# Mutating a nanobody against ribosomal protein uL24

The starting design is a 123-residue nanobody that sits across strands and loops of large ribosomal subunit protein uL24 from Cytophaga hutchinsonii. Every structure and outcome here is computed, not measured.

Target sequence: MASNKQTKLHVRTGDNVIVISGDDKRKSGKVLSVDKENQKAIVEGINIVTKHNKPTANVPNGGIVKKEAPIHISKLMIADPKTGKATRIGRKEDKNGKMVRYAKQSGEVIK

Starting design: EVQLLESGGGEVQPGGSLRLSCAASGFTFSNYIDSWYRQAPGKQREWVSVIADDGDTDYAESVKGRFTISRDNAKNTLYLQMSSLRAEDTAVYYCVRRPGLLGGGDYSEYNYWGQGTLVTVKP

Computed backbone of the complex, before any changes:
Amino acid sequence: MASNKQTKLHVRTGDNVIVISGDDKRKSGKVLSVDKENQKAIVEGINIVTKHNKPTANVPNGGIVKKEAPIHISKLMIADPKTGKATRIGRKEDKNGKMVRYAKQSGEVIK
Amino acid sequence: EVQLLESGGGEVQPGGSLRLSCAASGFTFSNYIDSWYRQAPGKQREWVSVIADDGDTDYAESVKGRFTISRDNAKNTLYLQMSSLRAEDTAVYYCVRRPGLLGGGDYSEYNYWGQGTLVTVKP
């Protein structure tokens, strides 16, 4: 399959998103980072895994921690800023000619 | 030994400004997602701002336009410049460092939290 590089992603850092499939379905969270090449994101509170770290020079006592693992952006939709529900997005120019995203469900601009 | 140390908190009047610092030490990686969180008395901890591994920033709506996150990788220090402070900004502020996703990042590392620095905005 040819790489689908340079497609615009529907999520970016700072977005509020809703998980639409998998174990975290219906949960929401803030996007903290996006890996555009692999189409994955870190979303606060989502895809939580338990890590058992062995002692190392950098983590001498090891431990058990919970952390967000990357989630594929195909499992995410934008939370509509007006309704709070999952929405598809569109893009349009604002008054100044700058492209902005908007929630198709409510028509609200996504900042 | 890995450490995040916040400083710069204190007491200010409404409308005042503070700059919080978070000094990071002991990290062997340079590709991080860095965030500020805060917890007001009797409330749940809330996200305030993020600077992603690629440098993108964003802010909670309640602080947008008043707070600025930045990072100096040479000094291994994260900053939060706070201005136009209000009583509702009173909280303990925490810096958080997560492993980044981009290039060579070691996802096996912890999320790390600082101990917090208190910001009090007097009425």

Numbering is sequential along each chain, not by an antibody scheme. Binder Ile33, Val50 and Leu101 cover a patch around target Leu32 and Ile42. In the binder's CDR3 loop, Arg98 and Asn111 hold target Glu68. Each candidate mutates the best binder design so far, and its mutations carry forward only where stated.

## S108D/E109D/N111D

In CDR3, Ser108 grazes target Lys67, Glu109 makes a backbone hydrogen bond to it, and Asn111 hydrogen-bonds to target Glu68. Is S108D/E109D/N111D likely to reinforce the interaction?

Result: No, it is predicted to undermine it. No reliable pose emerges. Added negative charge near target Glu68 may be responsible, though no mutation is isolated.

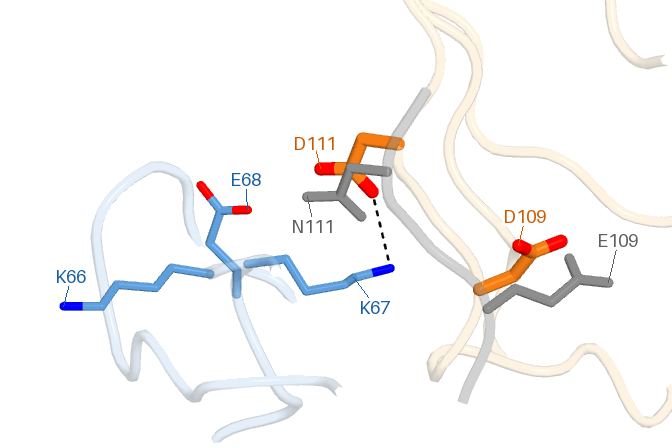
N111D and E109D, with old side chains gray, new ones orange, and target Lys66, Lys67 and Glu68 blue. These views use one predicted model apiece and draw its polar contacts as dashes; some don't hold up in repeat predictions, and the text doesn't count them.

## R98F

Binder Arg98 lies against target Leu32 and forms a salt bridge with target Glu68. Which label fits R98F: beneficial, detrimental or neutral?

Result: Strongly detrimental, by prediction. The binder cannot be placed with confidence, plausibly because a phenyl ring cannot replace the charge pairing.

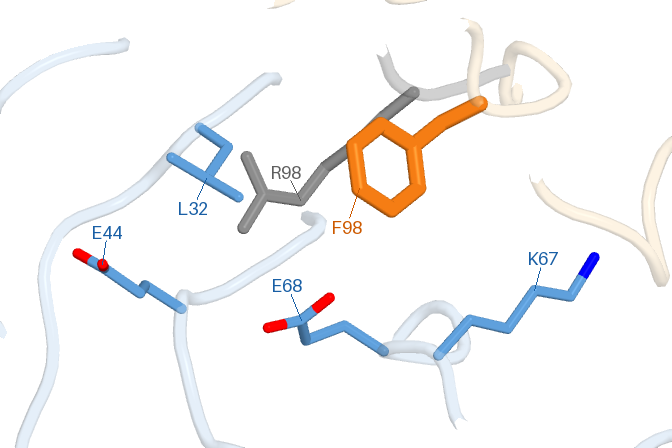
R98F beside target Leu32, Glu44 and Glu68.

## D58K/P99A/S108F

Asp58 in CDR2 rests on target Gly14, while Pro99 and Ser108 in CDR3 skim target Lys67. Would D58K/P99A/S108F make the complex more or less stable?

Result: Much less stable, as modelled. No dependable pose explains why, although losing proline could loosen CDR3.

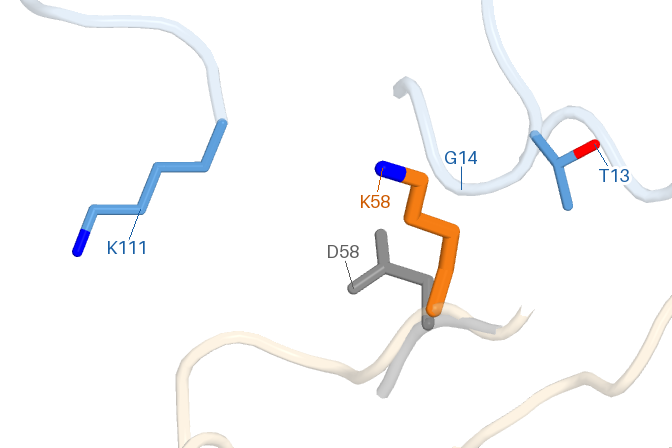
D58K beside target Thr13, Gly14 and Lys111.

## G26A/R98W

Gly26 in CDR1 has no lasting target contact, while binder Arg98 pairs with target Glu68. Would G26A/R98W make the binder better?

Result: Probably not; the prediction is far worse. The pose is uncertain, and the resemblance to R98F points to the lost salt bridge.

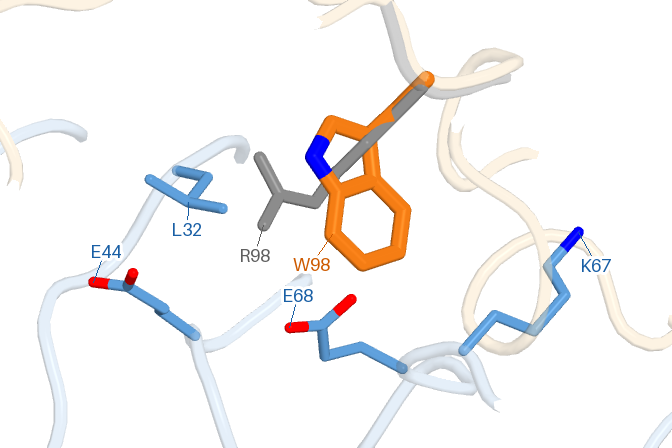
R98W laid onto the earlier pose, beside target Leu32 and Glu68.

## D58G

Binder Asp58 sits against target Gly14. Is the D58G variant better, worse or the same as the best design so far?

Result: Far better in predicted binding, and D58G carries forward. Gly58 only brushes target Thr13 and Gly14, and binder Leu102 leaves target Asp35. The contacts do not explain the gain; perhaps glycine spares the cost of crowding or partly burying a carboxylate.

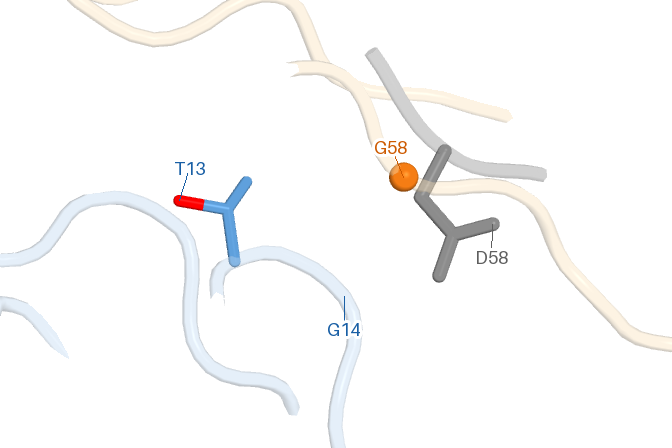
D58G beside target Thr13 and Gly14.

## G58D/E109D

Binder Gly58 lightly touches target Thr13 and Gly14, and binder Glu109 bonds through its backbone to target Lys67. Does G58D/E109D leave binding better or worse?

Result: Worse, as computed. Asp109 keeps the backbone bond, and Asp58 again presses on target Gly14, making that reversal the likely cause.

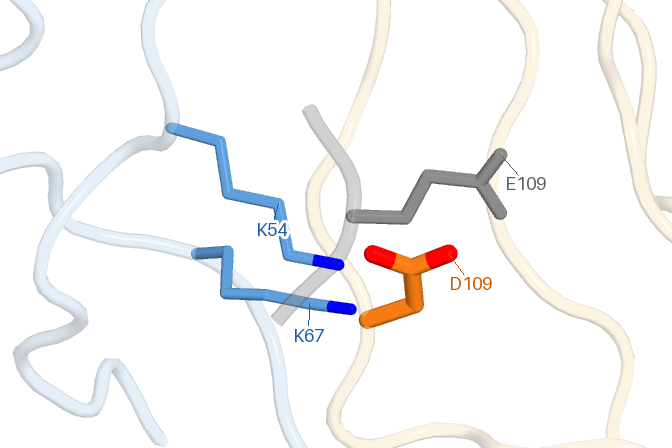
E109D beside target Lys54 and Lys67.

## I33Y/Y110F

Ile33 in CDR1 covers target Leu32, Ser33 and Ile42. Tyr110 in CDR3 meets target Asn53, Val59 and Val65. Is I33Y/Y110F likely to strengthen the interaction?

Result: No, it is predicted to weaken it greatly. No trustworthy pose appears. Tyrosine may be too bulky at position 33, though the hydroxyl lost at 110 could also matter.

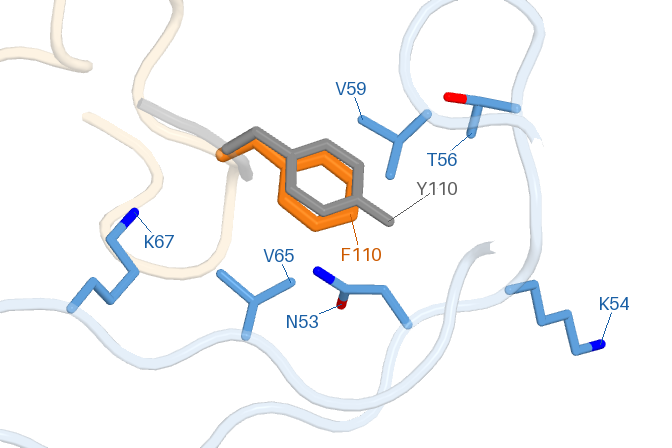
Y110F beside target Asn53, Val59 and Val65.

## D53L/L102R

Asp53 in CDR2 hydrogen-bonds to target Ser33, while Leu102 in CDR3 lacks a regular partner. Is D53L/L102R beneficial, detrimental or neutral?

Result: Predicted to be highly detrimental. Arg102 forms salt bridges with target Asp35 and Glu37, but Leu53 loses contact. The missing hydrogen bond probably matters more than the new charge pairs.

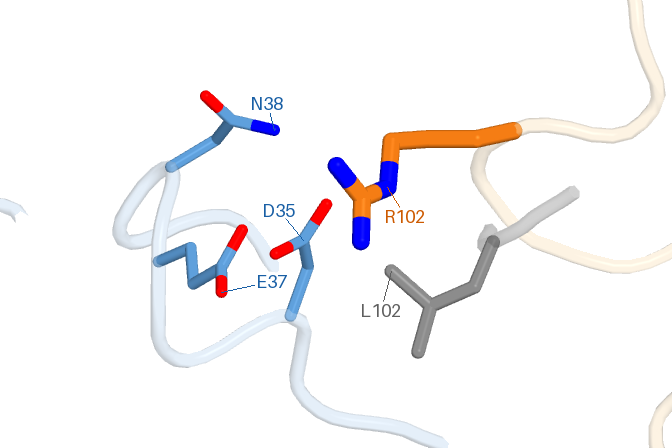
L102R beside target Asp35, Glu37 and Asn38.

## L102R/S108E

Binder Leu102 has no consistent contact, and binder Ser108 grazes target Asn53 and Lys67. With L102R/S108E, would the complex be more or less stable?

Result: About equally stable in the model. Arg102 just reaches target Asp35, and Glu108 finds no partner. Arginine seems tolerated here, which further implicates D53L in the previous candidate.

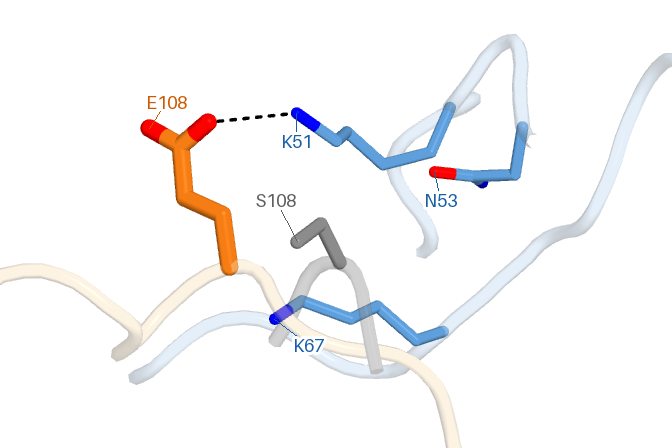
S108E beside target Lys51, Asn53 and Lys67.

## L101N/Y107W

In CDR3, Leu101 touches target Ser33 through Asp35, Ile42 and Pro70, while Tyr107 leans on target Lys67 and bonds to it through the backbone. Would L101N/Y107W improve the binder?

Result: Probably not; predicted binding looks unchanged. Asn101 retains only target Ile42, while Trp107 adds target Lys51, Ala69 and Pro70. Loss and gain may cancel.

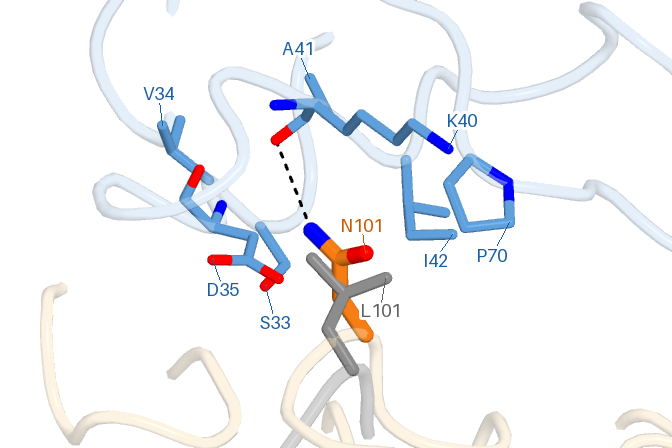
L101N beside target Asp35, Ile42 and Pro70.

## L101I/L102I

Binder Leu101 spans the patch around target Ile42, while neighbouring Leu102 has no settled contact. Is L101I/L102I better, worse or the same for binding?

Result: Better, by prediction, and both mutations carry forward. Ile101 meets target Asp35, Ala41 and Ile42, and Ile102 reaches target Val34 and Asp35. Branching close to the backbone may seat this stretch more snugly.

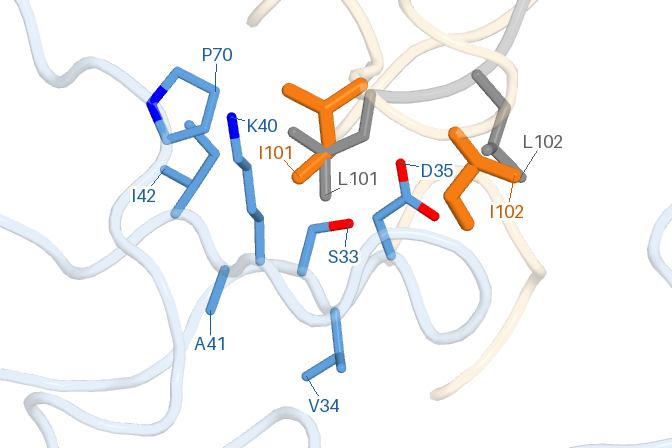
L101I and L102I beside target Val34, Asp35, Ala41 and Ile42.

## I102A/Y107D

Binder Ile102 rests on target Val34 and Asp35. Binder Tyr107 touches target Pro70 and makes a backbone bond to target Lys67. Does I102A/Y107D leave binding better or worse?

Result: Neither; computed binding is about equal. Those contacts go, but Asp107 forms a salt bridge with target Lys51, and binder Asp56 hydrogen-bonds to target Thr13, possibly compensating.

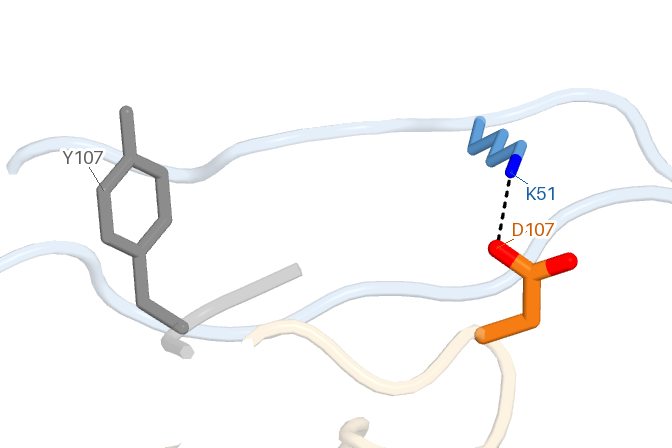
Y107D beside target Lys51, with the old binder laid onto the new pose.

## D106Y/E109G/Y110W

In CDR3, Asp106 has no steady partner, Glu109 makes a backbone bond to target Lys67, and Tyr110 touches target Asn53, Val59 and Val65. Is D106Y/E109G/Y110W likely to reinforce the interaction?

Result: Yes, reinforcement is predicted, and all three carry forward. Tyr106 lies along target Lys67 through Pro70, hydrogen-bonding to the backbone of target Glu68 and Ala69. Trp110 covers target Val49 through Lys51 and Val65 through Lys67. Gly109 keeps the backbone bond, and binder Asn111 gains bonds to the backbone of target Lys66. Broad rings probably suit these strands, but no single mutation can be credited.

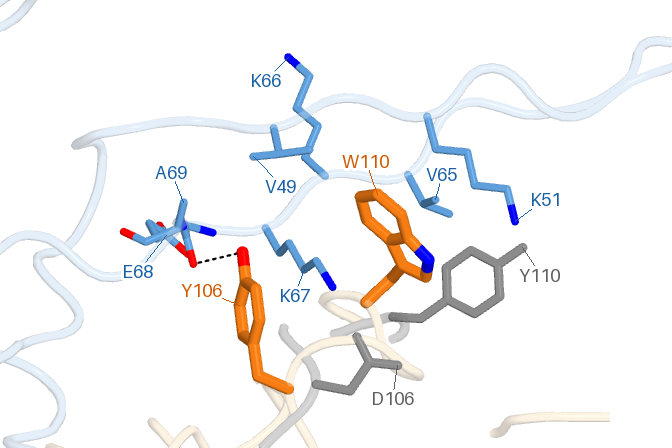
Y110W and D106Y beside target Val49, Lys51 and Val65 through Ala69.

## G109Y

Binder Gly109 bonds through its backbone to target Lys67. Which describes G109Y: beneficial, detrimental or neutral?

Result: Detrimental, as modelled. The bond survives, but binder Trp110 loses target Val49, Thr50 and Lys66. Glycine's flexibility may let the tryptophan settle.

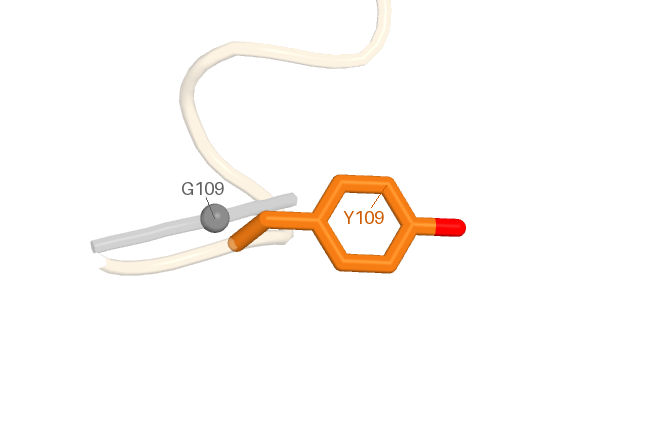
G109Y, with no target residue close enough to be drawn.

## D56S/N111D

Asp56 in CDR2 touches target Thr13. Binder Asn111 hydrogen-bonds to target Glu68 and the backbone of target Lys66. Would D56S/N111D make the complex more or less stable?

Result: Far less stable, by prediction. Ser56 bonds to target Thr13 and Asp111 pairs with target Lys67, but the asparagine's bonds vanish and the pose shifts. A likely reason is that aspartate's side chain cannot donate hydrogen bonds as an amide does.

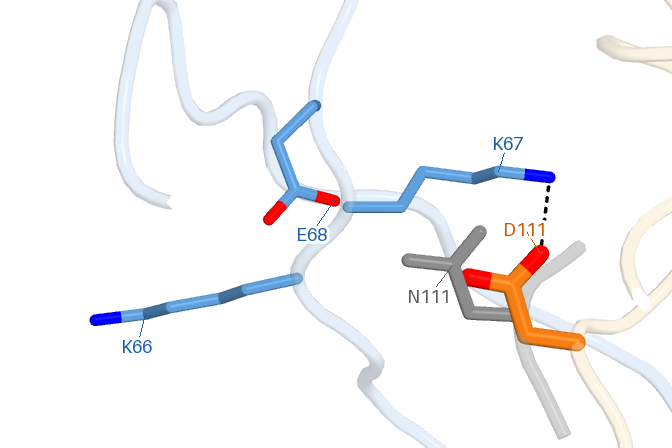
N111D beside target Lys66, Lys67 and Glu68.

## D56I/G109D/N111D

Binder Asp56 meets target Thr13, while binder Gly109 and Asn111 hold the target strand from Lys66 to Glu68. Would D56I/G109D/N111D make a better binder?

Result: Probably not; predicted binding is far worse. Ile56 and Asp109 preserve their positions' contacts. Asp111 pairs with target Lys67 but sits near target Glu68, suggesting repulsion on top of lost hydrogen bonds.

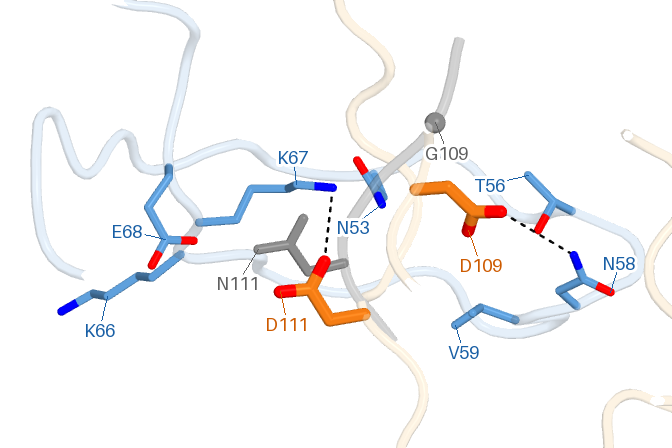
N111D and G109D beside target Asn53, Lys66, Lys67 and Glu68.

## D56A/G58S/R98Q

Binder Asp56 and Gly58 lie by target Thr13, and binder Arg98 engages target Leu32 and Glu68. Is D56A/G58S/R98Q better, worse or the same as the best design so far?

Result: Far worse, as computed. No convincing pose forms. Losing arginine's charge fits the earlier replacements, though the CDR2 mutations may contribute.

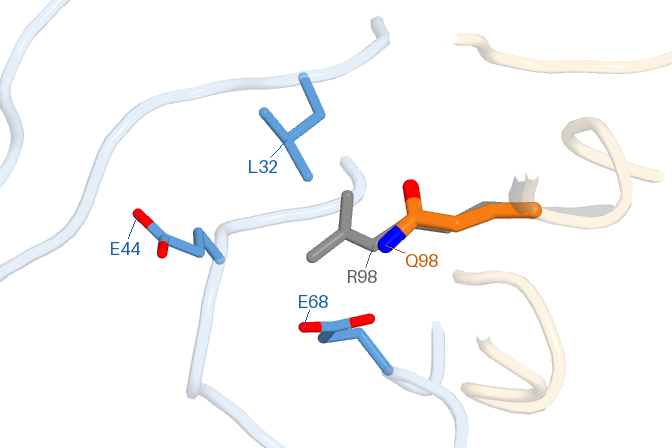
R98Q laid onto the earlier pose, beside target Leu32, Glu44 and Glu68.

## I101L

Binder Ile101 rests on target Asp35, Ala41 and Ile42. Does I101L leave binding better or worse?

Result: Neither; predicted binding is about equal. Leu101 trades target Ala41 for Pro70, so either aliphatic side chain seems adequate.

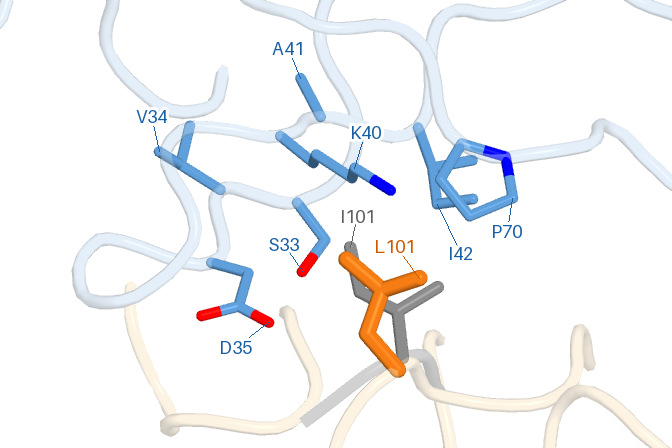
I101L beside target Asp35, Ala41, Ile42 and Pro70.

## G109Y/W110E

Binder Gly109 bonds to target Lys67, and binder Trp110 spans the strands carrying target Val49 and Val65. Is G109Y/W110E likely to reinforce the interaction?

Result: No, it is expected to undermine it. Tyr109 keeps the backbone bond, but Glu110 touches only target Val65. Lost ring packing may contribute, although G109Y alone is also unfavorable.

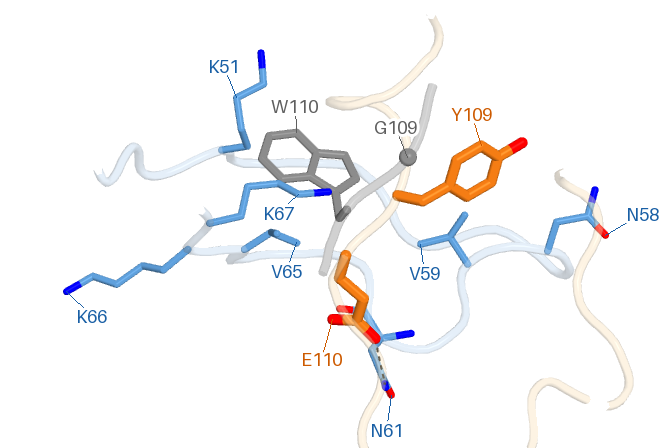
W110E and G109Y beside target Lys51, Val65 and Lys67.

## What does this target want from a binder?

The best design overall combines D58G/L101I/L102I/D106Y/E109G/Y110W. It is predicted to bind far better than the start, with a confidently modelled interface.

Final design: EVQLLESGGGEVQPGGSLRLSCAASGFTFSNYIDSWYRQAPGKQREWVSVIADDGDTGYAESVKGRFTISRDNAKNTLYLQMSSLRAEDTAVYYCVRRPGIIGGGYYSGWNYWGQGTLVTVKP

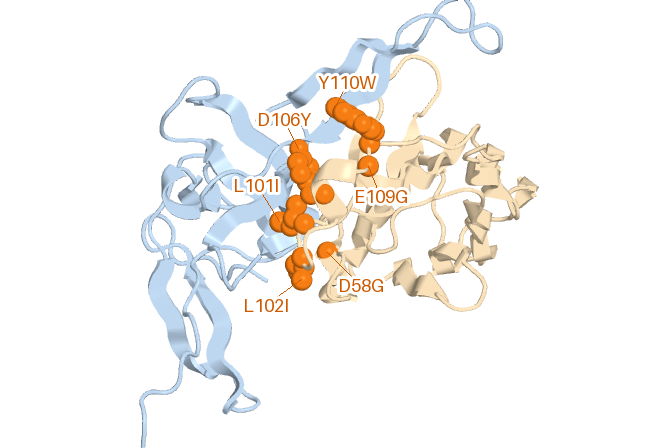
The final complex, with the target pale blue, the binder pale orange and side chains that differ from the start as orange spheres.

Around target Glu68, the predictions favor a positive arginine at binder position 98 and a hydrogen-bond-donating asparagine at 111. Along the strands and loop around target Lys67, they favor the rings of binder Tyr106 and Trp110 together with a flexible Gly109.

The patch around target Leu32 and Ile42 appears to suit aliphatic side chains: binder Ile33, and isoleucine or leucine at 101. In CDR2, the predictions favor Asp53 as a partner for target Ser33, and glycine at 58. Binder positions 102 and 107 look more forgiving.

The predictions argue against removing the charge at binder position 98, restoring aspartate at 58, or placing tyrosine at 109. Aspartate at 111, tyrosine at 33 and leucine at 53 also look unfavorable, though each appears only alongside other mutations. New salt bridges do not rescue the modelled designs that give up the hydrogen bonds of binder Asp53 or Asn111.